Student: The target is a bacterial ferredoxin, a small iron–sulfur electron carrier. Its sequence is: MSKYKITIDKNRCVGSTLCMMEAPDIFALDEEHQARVDNPDSDDDEGILAAAHACPMNAIFIEEIATGKRIWPRA

The starting binder is an antibody Fv, numbered sequentially along each chain: VH: EVQLVESGGGLVQPGGSLRLSCAASGFTVSKDVMHWVRQAPGKGLEWVGALFPKGLLIYNSNLKSRFTISRDTSKNTVYLQMNSLRAEDTAVYYCARQVGRYYRYGRFYWGQGTLVTVSS VL: DIQMTQSPSSLSASVGDRVTITCRASESVVYLLSWYQQKPGKAPKLLIYNTDNLQSGVPSRFSGSGSGTDFTLTISSLQPEDFATYYCKQYLKPPRTFGQGTKVEIK

Folding the sequences together gives this model.
């Protein structure tokens, strides 16, 4: 059970594939060469955060489900 | 010790086909991003494409229609199938491993390469 | 495709010299730029990734800087083993593309 909600900002994503390198079981590339979340219920919290931090465009938004607090990107 | 050994290079006629192999040891090919990069004699490096752990294939757009990357996990080997070969495909072909997880995506390991010569 | 242009194409230098090589991208690559060293008959070797992060085992005389479209590799005091060809590579987005290379030769 994931403690994070993962959202991809398609306006920011340039298809770098770094998220898929960091968390290959969670992120994939869609038909438009942008990131997609394939395993939103993953409990790999470290992999989720590493992928979000690796994205050069800060396109991966992480929200803590219990509180609604945005964890990444930081404002 | 991570090792990558390319093989299958040689002389081939224009229009021909050749399959290169990249035998890996010290890691599992299906868990990392595997790349092919080529270098024409006396020239610079050109990225050919990559195969990701979950099967995503991304190619250099100039080569996409003629080259195919695949793997055989039981042999821990990555392949480059090259079709409709041209003289400009003459190069040393390298395979490379890119470690991706947990902030290690900058780590890149190369094989020693195999020479493909396309000549009449 | 993002094109990478290195300058100079070659240079001659003596042991102990400070060497600077530049790499310009045709559009911003943010900081997703790496540097490779290649000696004749050998595969390339990664030196620097993400602009300025030294790969493990690479001597501290190598450094990188820059952002966006303009990047620099610096060798603070050239050593005999540093005579090689150097390549930059962008990996912001596919296709990954290399600069044409800079050959560093002994003067």
């Amino acid at each position: 059970m994931s403690k994070y909600k993962i959202t991809i900002d398609k306006n920011r994503c340039v298809g770098s594939t770094l998220c898929m390198m960091e968390a290959p079981d969670i992120f994939a590339l869609d038909e438009e060469h942008q990131a997609r979340v394939d395993n939103p219920d993953s409990d790999d919290d470290e992999g989720i955060l590493a992928a979000a931090h690796a994205c050069p465009m800060n396109a991966i938004f992480i929200e803590e489900i219990a509180t609604g607090k945005r964890i990444w990107p930081r404002a | 010790e991570v090792q990558l050994v390319e093989s299958g290079g040689g002389l081939v006629q224009p229009g021909g086909s050749l399959r290169l192999s990249c035998a890996a040891s010290g890691f599992t090919v299906s868990k990392d991003v595997m790349h092919w990069v080529r270098q024409a004699p006396g020239k610079g490096l050109e990225w050919v494409g990559a195969l990701f752990p979950k099967g995503l294939l991304i190619y250099n757009s100039n080569l996409k229609s003629r080259f195919t990357i695949s793997r055989d996990t039981s042999k821990n080997t990555v392949y480059l199938q090259m079709n409709s070969l041209r003289a400009e495909d003459t190069a040393v072909y390298y395979c490379a491993r890119q470690v991706g997880r947990y902030y290690r995506y900058g780590r890149f390991y190369w094989g020693q390469g195999t020479l493909v010569t396309v000549s009449s | 495709d993002i094109q990478m242009t290195q300058s100079p194409s070659s240079l001659s230098a003596s042991v102990g010299d400070r060497v600077t090589i530049t790499c310009r991208a045709s559009e911003s690559v943010v900081y997703l730029l790496s540097w490779y060293q290649q000696k004749p008959g050998k595969a390339p070797k990664l030196l620097i990734y993400n602009t300025d992060n030294l790969q493990s085992g690479v001597p501290s005389r190598f450094s990188g800087s820059g952002s966006g479209t303009d990047f620099t590799l610096t060798i603070s005091s050239l050593q005999p083993e540093d005579f090689a060809t150097y390549y930059c590579k962008q990996y912001l987005k596919p296709p990954r593309t290399f600069g044409q290379g800079t050959k560093v030769e002994i003067k």

Where does it sit?

Tutor: It covers the target's helical residues around Met21 and His53, plus loop residues such as Val14, Thr17 and Pro56. All structures and outcomes here are computed, so a prediction, not an assay, decides each verdict. Each variant is compared with the parent, meaning the best design so far.

Student: VH Tyr105, in CDR-H3, rests against target Leu18 and Ala54. Before I put Y105G on the order sheet, is it predicted to hurt binding?

Tutor: Yes, predicted binding suffers badly. The variant cannot be placed reliably on the target. Glycine probably leaves a gap where the ring sits and loosens the loop.

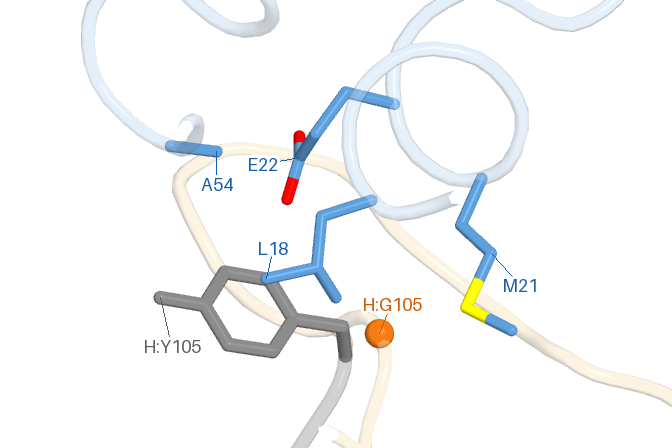
VH Y105G near target Leu18, Met21, Glu22 and Ala54, with the old side chain gray, the new residue orange and the target's residues blue. These views use one predicted model apiece and draw its polar contacts as dashes; the description keeps to bonds found in a majority of the models.

Student: VL Leu92, in CDR-L3, contacts target Val14 and Pro56. Would you expect L92E to destabilise the complex?

Tutor: Yes, it is predicted to be far less stable, and no dependable arrangement emerges. A carboxylate is likely costly to bury against two nonpolar residues.

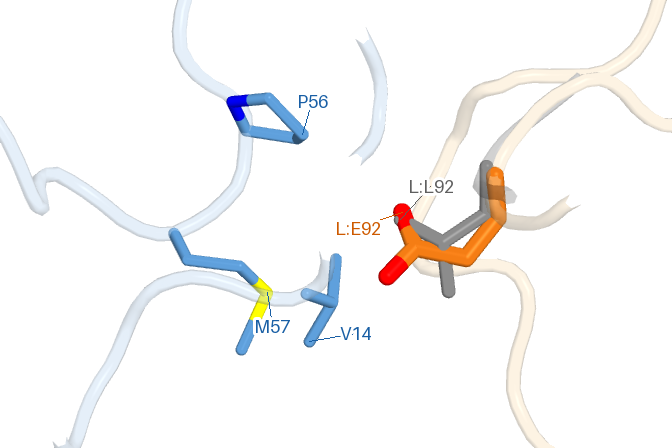
VL L92E, laid onto the parent's pose, beside target Val14, Pro56 and Met57.

Student: Next door, VL Lys93 only grazes target Val14 and Gly15. What's the verdict on K93S?

Tutor: Unfavourable, with much weaker predicted binding. The binder's placement becomes uncertain, and lysine's faint contacts don't explain so large a loss.

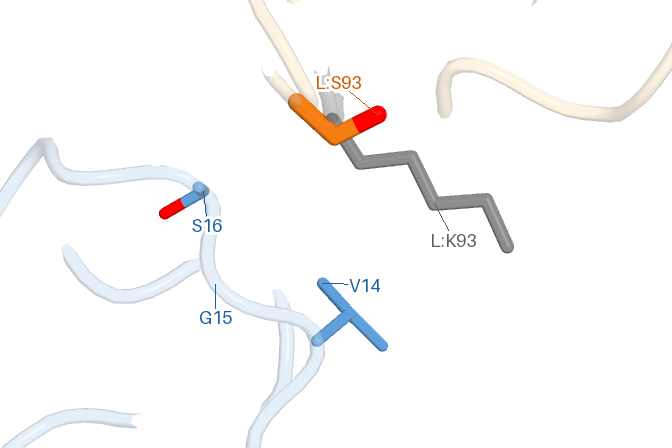
VL K93S beside target Val14, Gly15 and Ser16.

Student: VH Gly100, in CDR-H3, brushes target Met21 and Glu22. Rate G100A: helps, hurts, or neutral?

Tutor: It helps in the prediction, and this variant becomes the parent. Alanine only just reaches Met21, and VH Arg101 loses a hydrogen bond to the Glu22 backbone, so contacts don't explain the gain. Perhaps alanine steadies the loop by restricting its backbone.

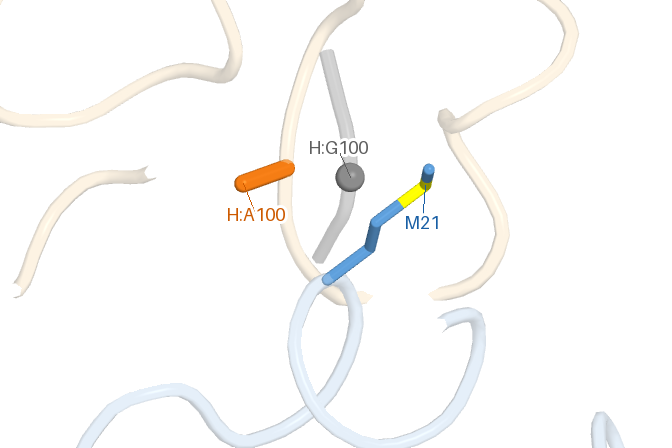
VH G100A beside target Met21.

Student: In this parent, VL Tyr31 of CDR-L1 lies against target Pro56. Is the binder worse after Y31D?

Tutor: Yes, it is predicted to bind far worse. Aspartate makes no lasting contact. VH Arg101 regains its bond to target Glu22 but leaves Pro24, and VH Tyr103 loses a hydrogen bond to target His53. Aromatic rings stack well on proline, and a short acid probably cannot substitute.

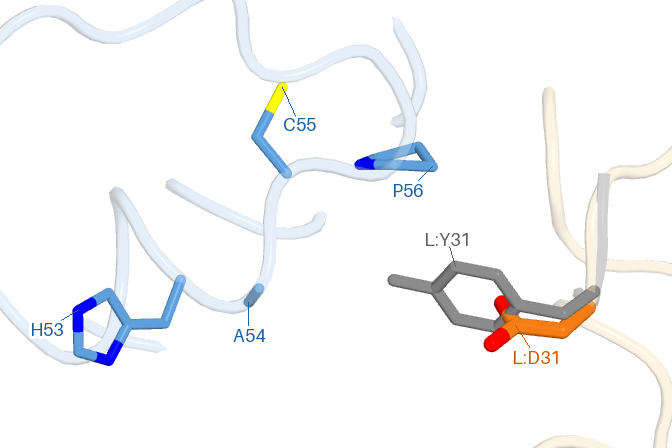
VL Y31D near target His53, Ala54 and Pro56.

Student: VH Phe52, in CDR-H2, spans target Thr17, Met20 and Met21. Before I order F52E, should I expect it to hurt binding?

Tutor: Yes, modelled binding suffers greatly. Glutamate keeps Thr17 but loses both methionines, whose nonpolar side chains likely prefer a ring to a charge.

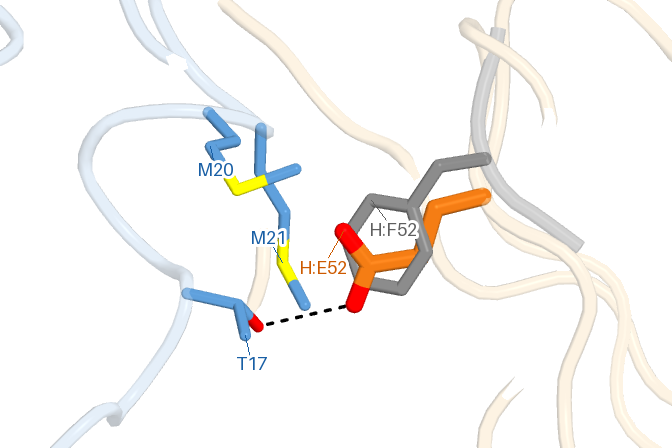
VH F52E with target Thr17, Met20 and Met21.

Student: One variant combines VH L56E, VH Y105H and VL P94Y. In the parent, Leu56 of CDR-H2 contacts target Met20 and Leu29, Tyr105 now lies on target Met21 and Glu22, and Pro94 of CDR-L3 skims target Gly15. Would you expect these to destabilise the complex?

Tutor: No, it is predicted to be stabilised, and all three carry forward into the new parent. VH Glu56 keeps only Met20. VH His105 retains both neighbours and adds a hydrogen bond to Glu22, while VL Tyr94 both packs against and hydrogen-bonds to target Thr17. Those new bonds may contribute, but no single substitution can take the credit.

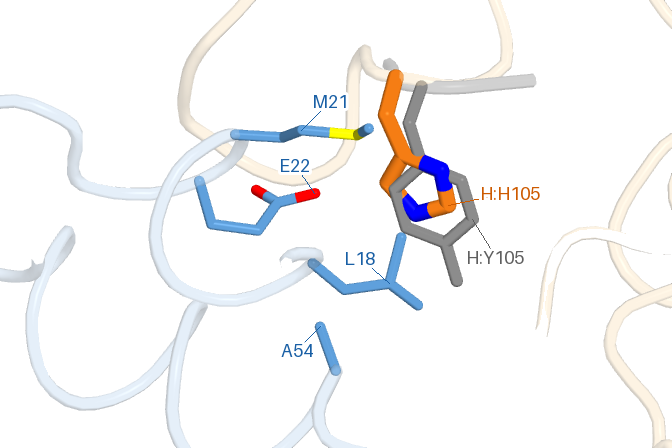
VH Y105H among target Leu18, Met21, Glu22 and Ala54.

Student: VH Pro53, in CDR-H2, sits on target Pro24. In CDR-H3, Tyr102 hydrogen-bonds to target Asp44 and lies along Glu46 and Gly47, while Tyr103 meets target Ala50 and bonds to His53. Both tyrosines also bond to target Glu22 through their backbones. What's the verdict on VH P53V, Y102G and Y103G together?

Tutor: Neutral. Predicted binding is about unchanged, so the parent stays. Val53 still meets Pro24, and both glycines keep the backbone bonds. VH Ala100 gains a backbone bond to Glu22 and packing against target Met21, while VH Arg101 loses contacts. This stretch may grip mainly through its backbone, with the gains offsetting the missing rings.

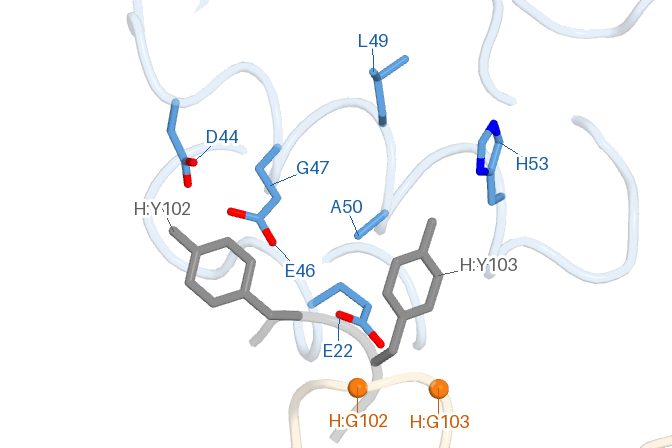
VH Y102G and Y103G near target Glu22, Asp44, Glu46, Ala50 and His53.

Student: VH Arg101 has a backbone bond to target Met21, contacts with Glu22 and Pro24, and a salt bridge to Asp25. VL Leu32, in CDR-L1, covers target Leu18 and Pro56, and VL Leu92 covers Val14 and Pro56. How do you rate VH R101N with VL L32Y and L92Y?

Tutor: The combination hurts predicted binding severely, leaving no trustworthy pose. The tyrosines may crowd Pro56, and asparagine cannot form a salt bridge, but these effects can't be separated.

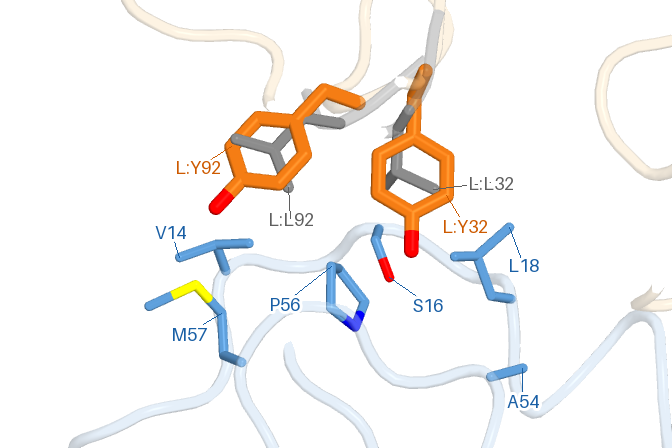
VL L92Y and L32Y around target Val14, Leu18 and Pro56.

Student: Take VH P53V alone, where proline contacts target Pro24. Is that a worse binder than the parent?

Tutor: No, it is predicted to bind about the same, and the parent is kept. Valine preserves the Pro24 contact, probably because it is similarly compact and nonpolar.

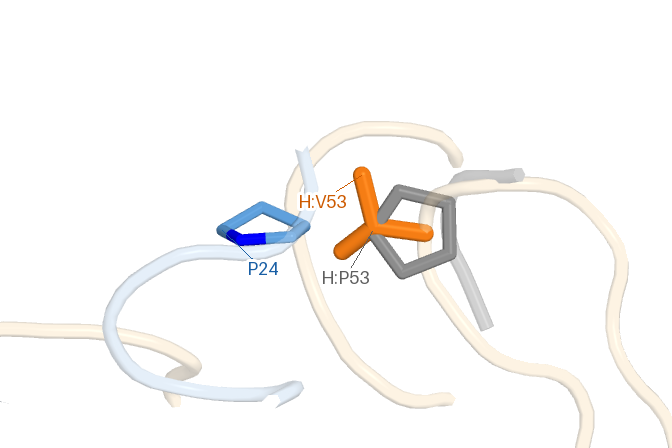
VH P53V beside target Pro24.

Student: And VH P53A, at that same contact with Pro24? Before it goes on the order sheet, does it hurt?

Tutor: No, the prediction is essentially neutral, so proline stays. Alanine hardly reaches Pro24, which suggests this contact contributes little.

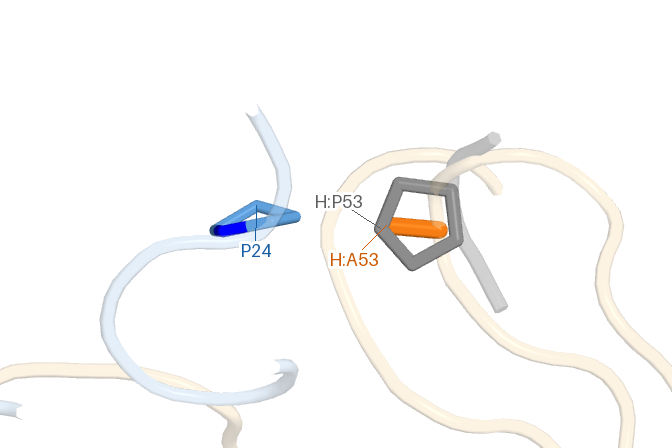
VH P53A beside target Pro24.

Student: VH Phe52 covers target Thr17 and both methionines, VH Pro53 meets Pro24, and VH His105 touches Met21 and bonds to Glu22. Would you expect F52I, P53V and H105K together to destabilise the complex?

Tutor: Yes, it is predicted to be less stable. Val53 keeps its contact, but Ile52 merely brushes Thr17 and Met20, and Lys105 just grazes target Leu18. Since P53V alone is neutral, losing one or both rings is the likelier cause.

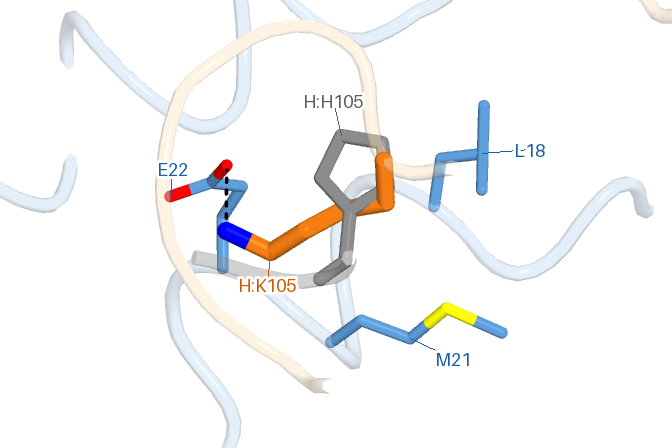
VH H105K near target Leu18, Met21 and Glu22.

Student: What's the verdict on VH H105K with VL L92V and Y94W? In the parent, His105 engages target Met21 and Glu22, Leu92 meets target Val14 and Pro56, and Tyr94 bonds to target Thr17.

Tutor: Unfavourable, with far weaker computed binding. Trp94 keeps the packing and bond at Thr17, but Val92 makes only glancing contacts and Lys105 holds none steadily. VH Tyr102 and Tyr103 lose hydrogen bonds too. The shorter valine and flexible lysine are plausible causes, though neither is isolated.

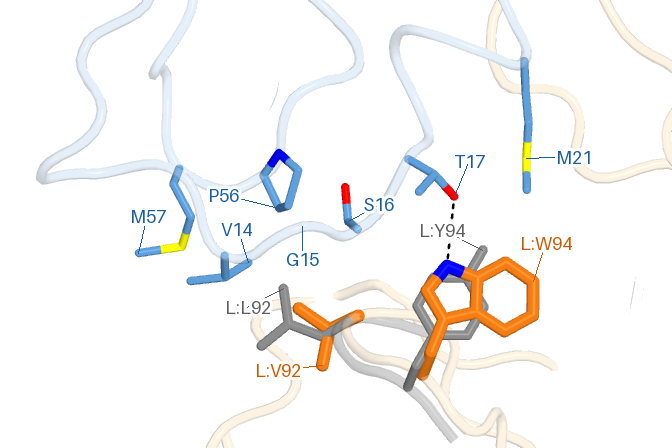
VL Y94W and L92V near target Val14, Thr17 and Pro56.

Student: Back to VH Phe52, over target Thr17, Met20 and Met21. Rate F52Y: helps, hurts, or neutral?

Tutor: It hurts predicted binding, although tyrosine keeps all three contacts and adds a hydrogen bond to Thr17. Elsewhere, VH Tyr102 loses target Asp44, Glu46 and Gly47. The local contacts don't explain the drop, but burying a hydroxyl may cost more than its bond repays.

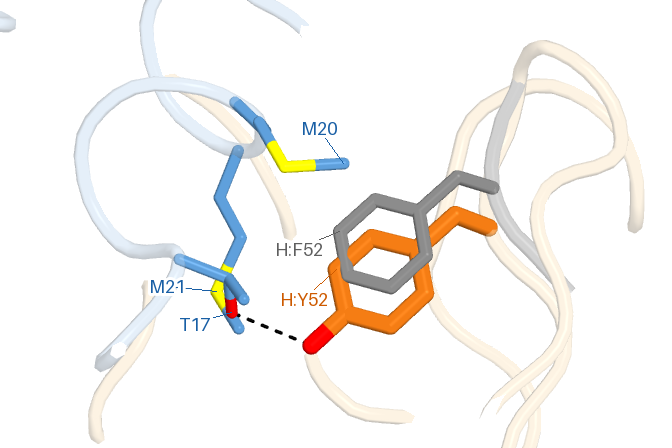
VH F52Y with target Thr17, Met20 and Met21.

Student: VL Arg96, in CDR-L3, hydrogen-bonds to target Thr17 and the Ser16 backbone. Is the binder worse than the parent after R96Y?

Tutor: No, it is predicted to bind better, and it becomes the parent. Tyrosine gives up both bonds and only skims target Met21. VH Val33 and Ala100 now pack against that methionine, while VH Arg101 swaps its Asp25 salt bridge for a bond to the target's Glu22 backbone. An uncharged ring may let the binder settle around Met21, but neutral and worse variants gain that packing too, so it cannot be the whole explanation.

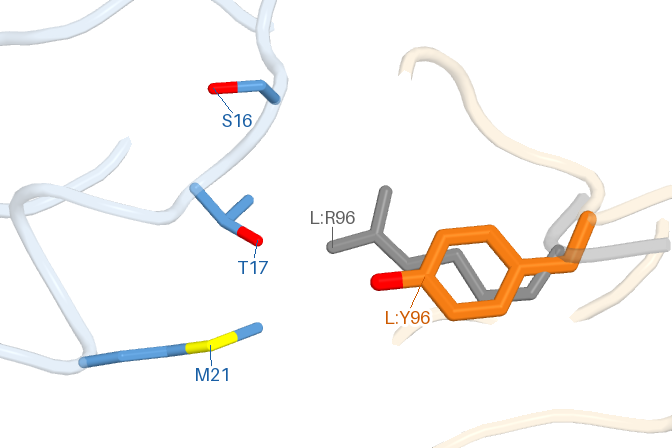
VL R96Y near target Ser16, Thr17 and Met21.

Student: Which design is best overall?

Tutor: The one carrying VH L56E, G100A and Y105H with VL P94Y and R96Y. It is predicted to bind far better than the start, with a confidently modelled interface. Its sequence is: VH: EVQLVESGGGLVQPGGSLRLSCAASGFTVSKDVMHWVRQAPGKGLEWVGALFPKGELIYNSNLKSRFTISRDTSKNTVYLQMNSLRAEDTAVYYCARQVARYYRHGRFYWGQGTLVTVSS VL: DIQMTQSPSSLSASVGDRVTITCRASESVVYLLSWYQQKPGKAPKLLIYNTDNLQSGVPSRFSGSGSGTDFTLTISSLQPEDFATYYCKQYLKYPYTFGQGTKVEIK

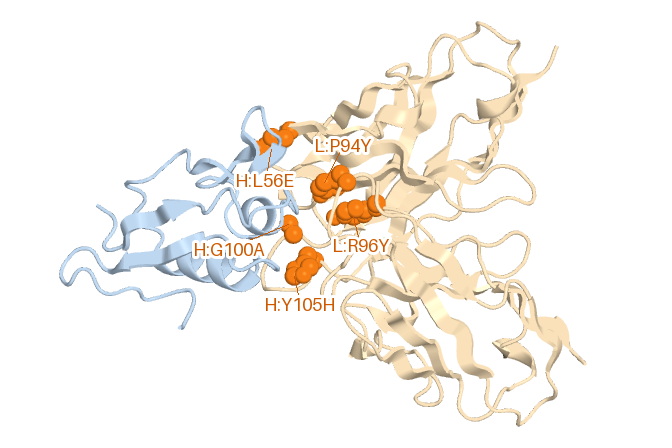
The whole final complex, with the target pale blue, the binder pale orange and the side chains that differ from the start as orange spheres.

Student: So what does this target want from a binder?

Tutor: The predictions favour nonpolar cover on two patches. Target Met20 and Met21 suit phenylalanine at VH 52, and the surface around target Pro56 suits VL Tyr31 and leucines at VL 32 and 92. They also favour a ring at VH 105, alanine at VH 100, lysine at VL 93 and tyrosine at VL 96. The CDR-H3 backbone supplies hydrogen bonds to target Glu22, and an aromatic donor at VL 94 may help at target Thr17.

VH 53 tolerates small nonpolar residues, and the VH 102 and 103 rings appear dispensable in the one combination that removes them. The predictions argue against acids at VH 52, VL 31 or VL 92, a hydroxyl on the VH 52 ring, and glycine or probably lysine at VH 105.